User: What surface does this minibinder cover on the SRPBCC domain-containing protein from Nocardia crassostreae?

Target: MTPTRTFTTETVIDAPAEQVWEVLADMERWHRWNIYPFRVRSDLAPGARLWFGPLFPIPFGRFRVVEPGRELAWGGRVGGLFDVTHGLTLEPIAGGGVRLVNREHLTGPLIALIPKAIAPLWCAVIGTFDRGLKRRVRTGESRRRTA

Starting binder: MDLLEELVGMKITNADGREYEVLAVAYVTPPDDDDGREAYRVIAIRDPDGEIDLMVMILERMDDDTYHAVVYDYDEIDNPLVRRAADEVRRRLG

Folding the sequences together gives this model.
Amino acid sequence: MTPTRTFTTETVIDAPAEQVWEVLADMERWHRWNIYPFRVRSDLAPGARLWFGPLFPIPFGRFRVVEPGRELAWGGRVGGLFDVTHGLTLEPIAGGGVRLVNREHLTGPLIALIPKAIAPLWCAVIGTFDRGLKRRVRTGESRRRTA
Amino acid sequence: MDLLEELVGMKITNADGREYEVLAVAYVTPPDDDDGREAYRVIAIRDPDGEIDLMVMILERMDDDTYHAVVYDYDEIDNPLVRRAADEVRRRLG
Repeated sequence: MTPTRTFTTETVIDAPAEQVWEVLADMERWHRWNIYPFRVRSDLAPGARLWFGPLFPIPFGRFRVVEPGRELAWGGRVGGLFDVTHGLTLEPIAGGGVRLVNREHLTGPLIALIPKAIAPLWCAVIGTFDRGLKRRVRTGESRRRTA
Repeated sequence: MDLLEELVGMKITNADGREYEVLAVAYVTPPDDDDGREAYRVIAIRDPDGEIDLMVMILERMDDDTYHAVVYDYDEIDNPLVRRAADEVRRRLG
């Protein structure tokens, strides 16, 4: 059995999926609204490589899904040690707005070393991304209304 | 043991050189949660503009390998366990 871990967060964003996608798709500017200590460089296309952090050209993974307004997913592997898939989906909800589902799926022998007690921390780290995105979309909506 | 409390006081500088700080964490487990499947957390983070943001996370263990959390703004949820955790966070903030 290959060790596996899945961490999923969700939140509701009161904006159309297209509006949320515009922020998500601009990955080179994520550092303006998220807490993460790295930058992202990529061509936003299926199969395109992603570069994270200040140490270029050290790619981490490739896009696995790029569906505008619906899903952005990428993944990478480190030899036979682990594989990580990170995915963000936008699910429209009744009455307007979207449910953002942010999922991280890890597999491989090194994953067995991850203690289950880390889950609150892991989900919190993912959750800060969700809240940063929500705040960024909300701020952009406020500017449009007042402009 | 909840490892989130180990983050209190941590300063995180993002890639834009902007600083965030984890100010406080409080949590409560529902009293009838025999398996420890659910945990309610309130996490106070100071953003680079000096504003304090209260992130509410309700974490649920779906199975041994799968964890799911619903993330709320504090004002989006009316829940006695969340209020109790938020009161504790406010007390720790002074």

Advisor: It covers an exposed strand, a loop and a helix face. The binder's fifth strand pairs with target Thr6 to Glu10, while its first strand and the following turn meet the loop around target Ile35. Its first helix and sheet cover the target helix, which is nonpolar around Pro120 and positively charged from Arg131 to Arg138. Every structure and binding effect here is computed, not measured. Each candidate is compared with the template, the best design so far.

User: Tell me if p.Val70Leu compromises binding.

Advisor: No, predicted binding is intact. On the binder's fifth strand, either side chain rests against target Glu10, so the extra carbon finds no new partner. The template keeps valine.

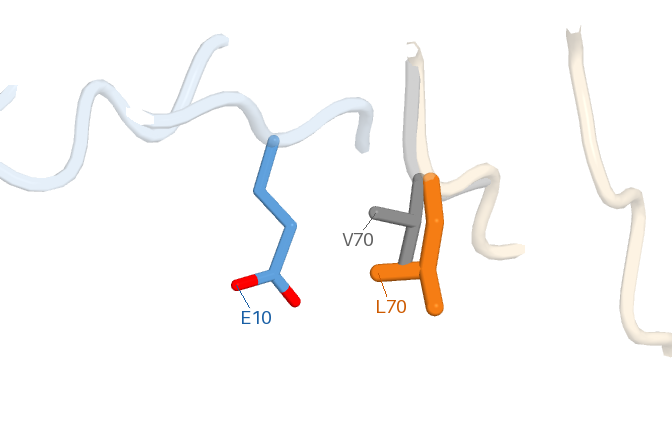
Binder edit p.Val70Leu beside target Glu10, with the old side chain gray, the new one orange and the target blue. Throughout, dashed lines are the polar contacts of just the one model drawn; a bond that most other predictions lack is treated as absent in the text.

User: Is p.Thr66Ser something I'd regret ordering, binding-wise?

Advisor: Not really; modelled binding is unchanged. Binder Thr66, on the same strand, leans on target Thr6. Serine lacks the methyl group and only grazes it, suggesting that this contact matters little. Threonine stays.

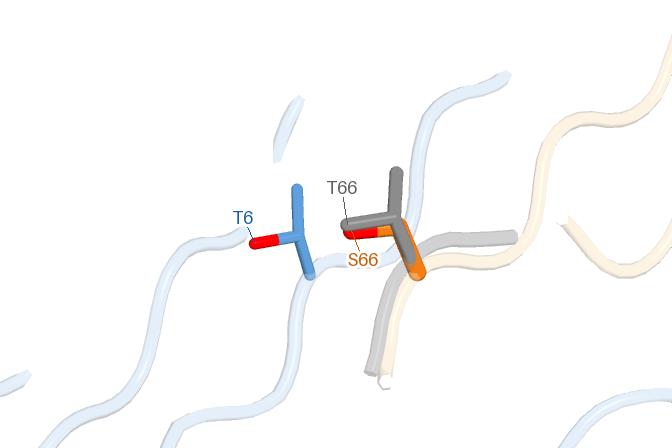
Binder edit p.Thr66Ser beside target Thr6.

User: Does p.Leu54Gln/p.Asp64Ser outperform the template?

Advisor: No, they are predicted to perform alike, so neither edit is kept. Binder position 54, on the fourth strand, hardly reaches target Arg131 either way. In a binder loop, Ser64 trades aspartate's salt bridge to target Lys116 for a hydrogen bond from its own backbone.

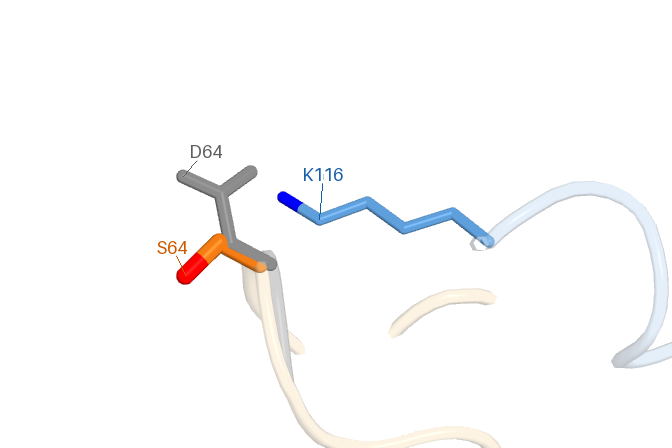
Binder edit p.Asp64Ser beside target Lys116.

User: What's the binding outcome of p.Tyr72Trp?

Advisor: No meaningful shift is predicted. Binder Tyr72, on the fifth strand, hydrogen-bonds to target Arg131 through its backbone. Tryptophan only brushes that arginine, and its larger ring gains nothing. Tyrosine stays.

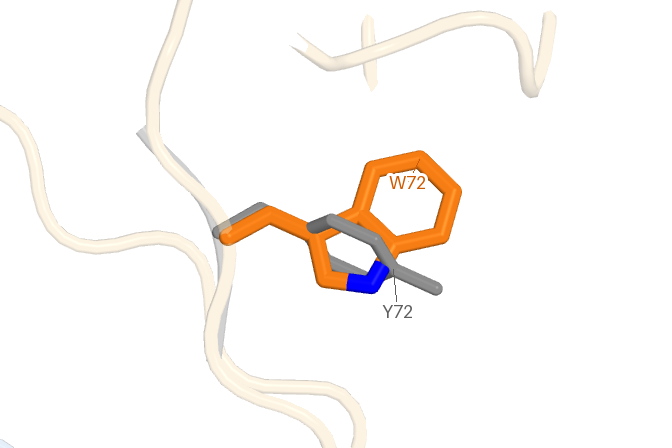
Binder edit p.Tyr72Trp, with no target residue near enough to draw.

User: How should p.Asn14Gln/p.Ala15Phe rank against the template?

Advisor: Level with it in predicted binding. On the binder's first strand, Gln14 keeps the hydrogen bonds to the backbone of target His31 and Asn34 and adds Tyr36. In the adjoining turn, Phe15 reaches target His31 and Pro54, and its backbone bond moves from target Tyr36 to Pro37. Binder Asp16 loses its salt bridge to target Arg39, so gains and losses may cancel. The template stands.

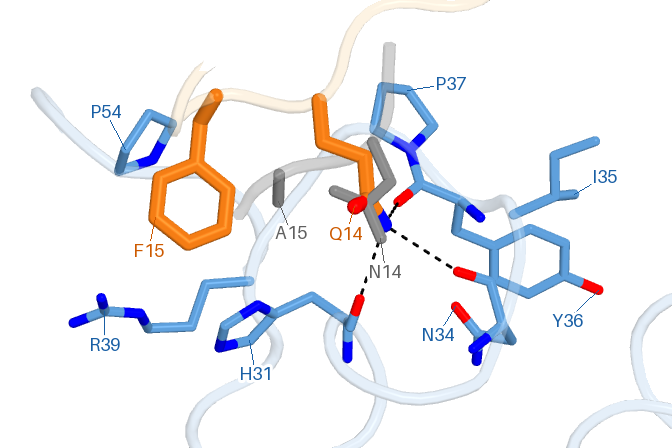
Binder edits p.Asn14Gln/p.Ala15Phe among target His31, Asn34, Tyr36, Pro37, Arg39 and Pro54.

User: Is p.Ala69Val predicted to strengthen or weaken binding?

Advisor: It is predicted to weaken it, so alanine stays. Binder Ala69 pairs its backbone with target Thr8 and Glu10 and points its methyl at target Cys123. Valine keeps all that and also touches target Thr9, but binder Asp2 loses contact with target Pro120. A branched side chain may crowd the space between the target's strand and helix.

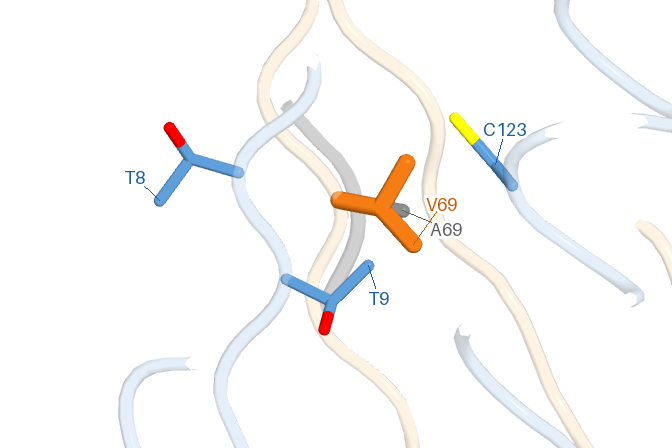
Binder edit p.Ala69Val among target Thr8, Thr9 and Cys123.

User: Tell me if p.Asp16Ser/p.Leu59Tyr compromises binding.

Advisor: It doesn't; it strengthens predicted binding and becomes the template. In the binder's turn, Ser16 gives up the salt bridge to target Arg39 and hydrogen-bonds to target His31. On the fourth strand, Tyr59 keeps leucine's contacts with target Pro120 and Cys123 and adds Ala119, plausibly because a broad ring suits those small residues. Nearby, binder Ile45 and Asp47 engage target Arg131 as Val71 and Asp73 release it. This candidate cannot separate the two edits.

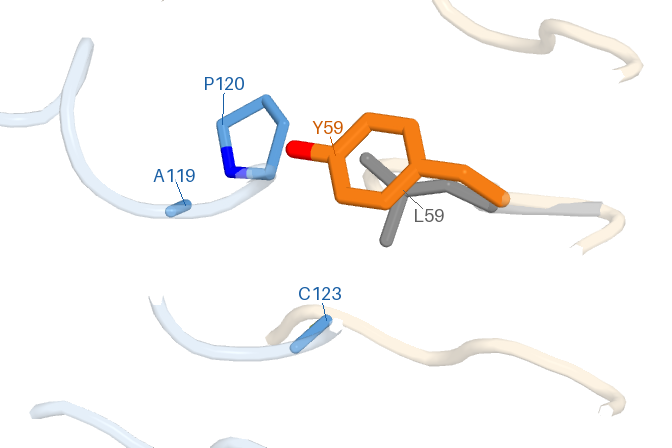
Binder edit p.Leu59Tyr against target Ala119, Pro120 and Cys123.

User: Would I regret ordering p.Ser16Ala?

Advisor: Not really; expected binding is unchanged, and serine stays. Alanine still touches target His31 but loses serine's hydrogen bonds. Those bonds therefore seem dispensable, and the preceding gain may come from binder Tyr59, from removing Asp16, or both.

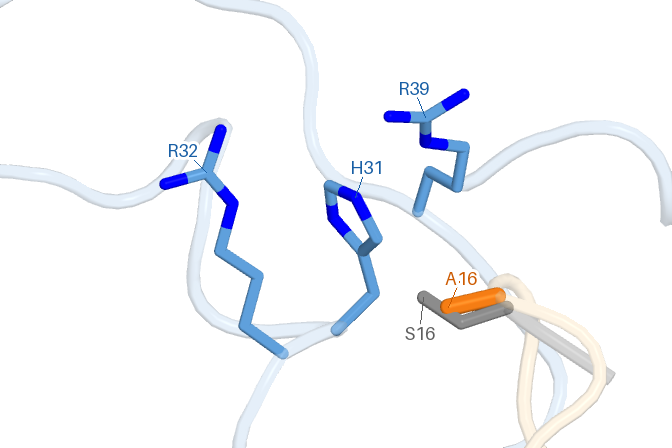
Binder edit p.Ser16Ala near target His31, Arg32 and Arg39.

User: Does p.Asp2Glu/p.His68Arg outperform the template?

Advisor: No, it underperforms in the predictions and is dropped. Near the binder's amino terminus, Glu2 largely loses aspartate's contact with target Pro120. On the fifth strand, His68 lies against target Thr8 and Glu10 and hydrogen-bonds to the latter, whereas arginine offers only a salt bridge to Glu10. Charge pairing may not replace the ring's fit, though either edit could be responsible.

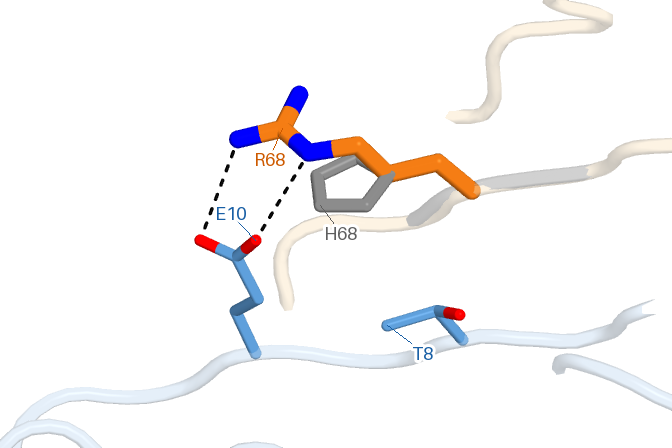
Binder edit p.His68Arg beside target Thr8 and Glu10.

User: What does p.Asp47Glu do to binding?

Advisor: The prediction shows no meaningful shift. From the binder's third strand, either acid forms salt bridges with target Arg131 and Arg135, so the extra length appears to matter little. Aspartate is retained.

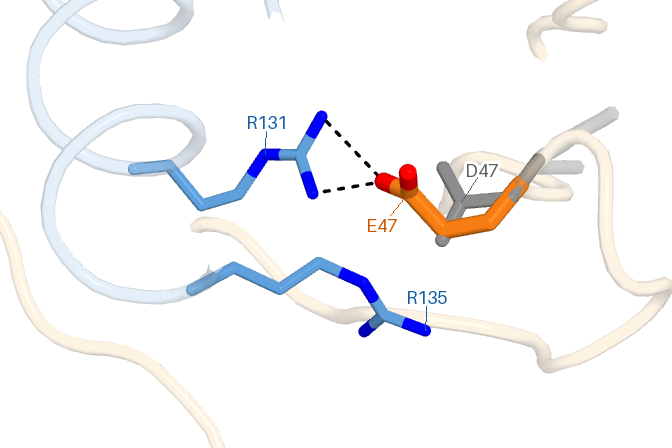
Binder edit p.Asp47Glu with target Arg131 and Arg135.

User: Where does p.Ala15Val/p.Tyr20Phe rank against the template?

Advisor: Far below it in predicted binding, so both edits are discarded. Binder Val15 touches more of the target loop but loses the backbone hydrogen bond to target Tyr36. Phe20, on the binder's second strand, keeps tyrosine's contacts with target Asn34 and Ile35. The earlier candidate with binder Phe15 has a backbone bond to this loop and holds level, so valine's branching may matter more than its size. The missing tyrosine hydroxyl could also contribute.

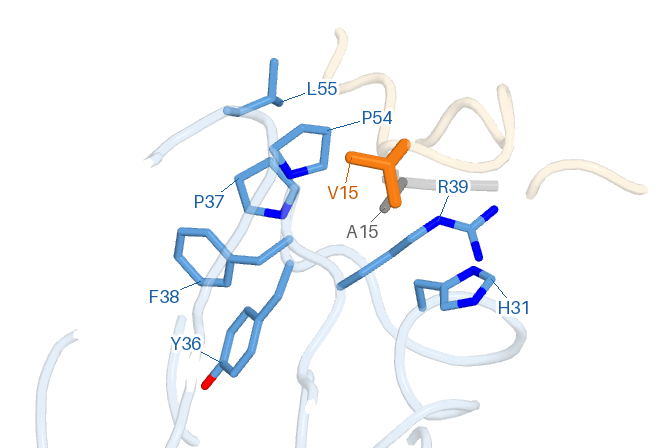
Binder edit p.Ala15Val among target His31, Tyr36, Pro37, Phe38 and Arg39.

User: Is p.Arg18Lys predicted to strengthen or weaken binding?

Advisor: Neither; predicted binding stays about the same. Binder Arg18, on the second strand, only skims target Arg32. Lysine hydrogen-bonds to that residue's backbone, but binder Tyr20 loses contact with target Asn34, perhaps an even trade. Arginine stays.

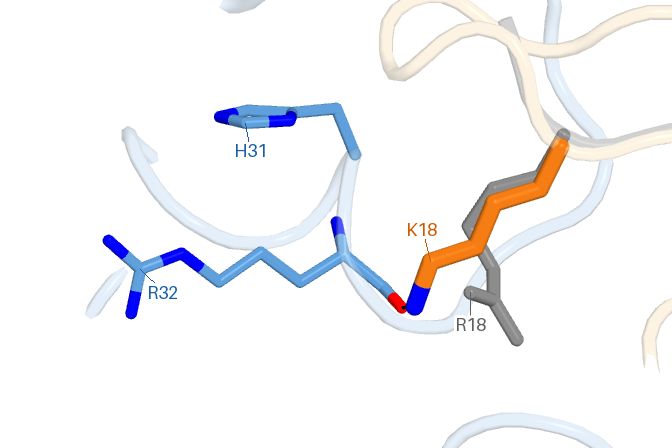
Binder edit p.Arg18Lys near target His31 and Arg32.

User: Tell me if p.Arg41Tyr compromises binding.

Advisor: It doesn't; modelled binding strengthens, making this the template. On the binder's third strand, both residues lie against target Pro120, but an uncharged aromatic ring probably suits proline's nonpolar ring better. The neighbours adjust too: binder Met57 gains contact with target Pro120 as binder Asp2 loses it, and binder Leu4 reaches target Ala124.

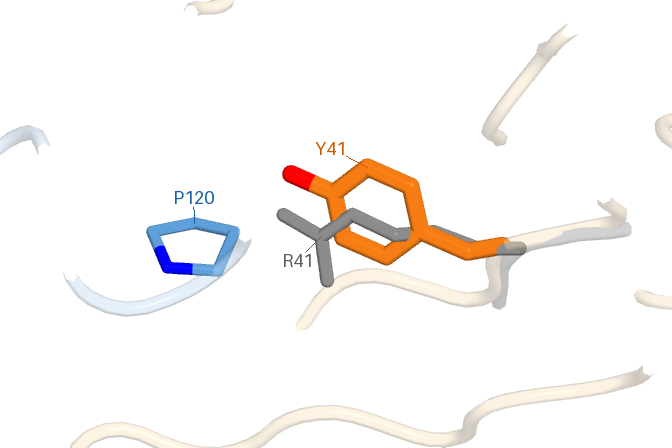
Binder edit p.Arg41Tyr against target Pro120.

User: Is p.Met57Lys/p.Glu76Gly something I'd regret ordering?

Advisor: Probably; predicted binding gets much worse. Binder Met57, on the fourth strand, covers target Pro120, Cys123 and Ala124, while Glu76, in a binder loop, forms salt bridges with target Lys134 and Arg138. Neither replacement holds a lasting contact. Lysine brings charge to a nonpolar patch and glycine removes an acid from a basic one, so either could hurt. Neither is kept.

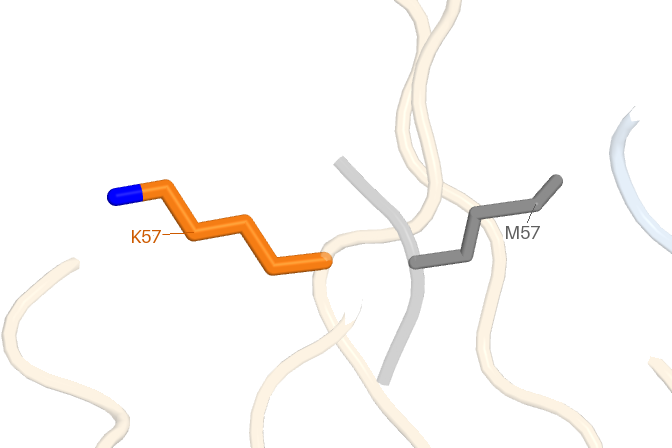
Binder edit p.Met57Lys, with the old binder laid onto the new pose and no target residue near enough to draw.

User: Does p.Asp65Leu outperform the template?

Advisor: No, their computed binding is alike. In the binder loop before the fifth strand, leucine loses the salt bridge to target Arg5 but keeps the backbone hydrogen bond to target Thr6. The charge appears optional here. Aspartate stays.

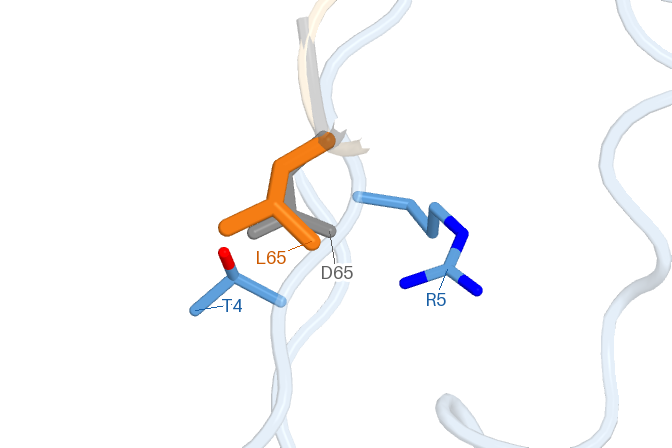
Binder edit p.Asp65Leu beside target Thr4 and Arg5.

User: What's the binding outcome of p.Asp65Glu/p.Ala69His?

Advisor: A large predicted reduction, so the template stands. Binder Glu65 exchanges the salt bridge to target Arg5 for a hydrogen bond to target Thr4. Binder His69 keeps the strand pairing, adds hydrogen bonds to target Thr8, Thr9 and Cys123, and reaches Ile126. Those added contacts don't explain a loss. Since binder position 65 tolerates leucine and valine alone hurts at 69, crowding by histidine is the likelier cause, though it isn't isolated.

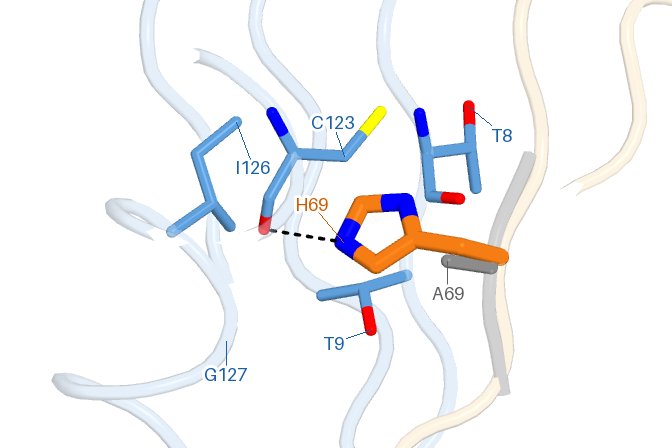
Binder edit p.Ala69His among target Thr8, Thr9, Cys123, Ile126 and Gly127.

User: Which design comes out best overall?

Advisor: The one carrying p.Asp16Ser/p.Arg41Tyr/p.Leu59Tyr. Its predicted binding is far better than the starting binder's, and its interface is modelled with confidence.

Final binder: MDLLEELVGMKITNASGREYEVLAVAYVTPPDDDDGREAYYVIAIRDPDGEIDLMVMIYERMDDDTYHAVVYDYDEIDNPLVRRAADEVRRRLG

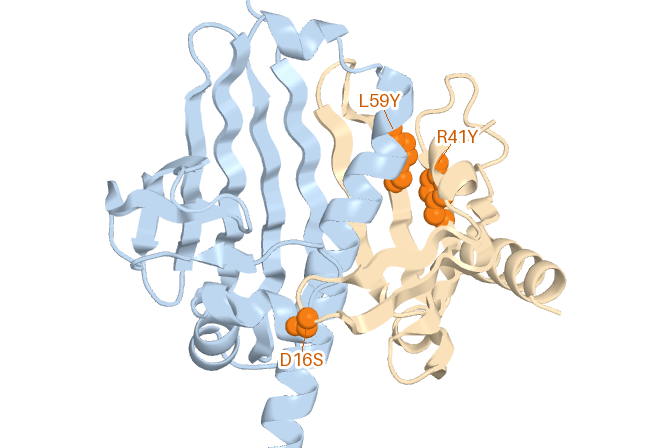
The whole final complex, with the target pale blue, the binder pale orange and the side chains that differ from the start as orange spheres.

User: What does this target want from a binder?

Advisor: Over target Ala119 to Ala124, the predictions favor aromatic and nonpolar side chains: binder Tyr41, Met57 and Tyr59, alongside the first helix's leucines. Only Tyr41 has its benefit shown by a single edit. The target's basic stretch from Arg131 to Arg138 is met by acids at binder positions 47, 53, 73 and 76, and either acid serves at 47.

Along the target strand, the favored design pairs its backbone through positions 65, 67, 69 and 71, with histidine at 68 and a small alanine at 69. At the target loop, binder Asn14 and Ala15 supply hydrogen bonds, and Tyr20 covers target Ile35. Binder positions 18, 65, 66, 70 and 72 each tolerate a substitution without gain.

The predictions argue against enlarging binder position 69. Less directly, because the edits come in pairs, they also disfavor valine at 15, lysine at 57, arginine at 68 and removing the acid at 76.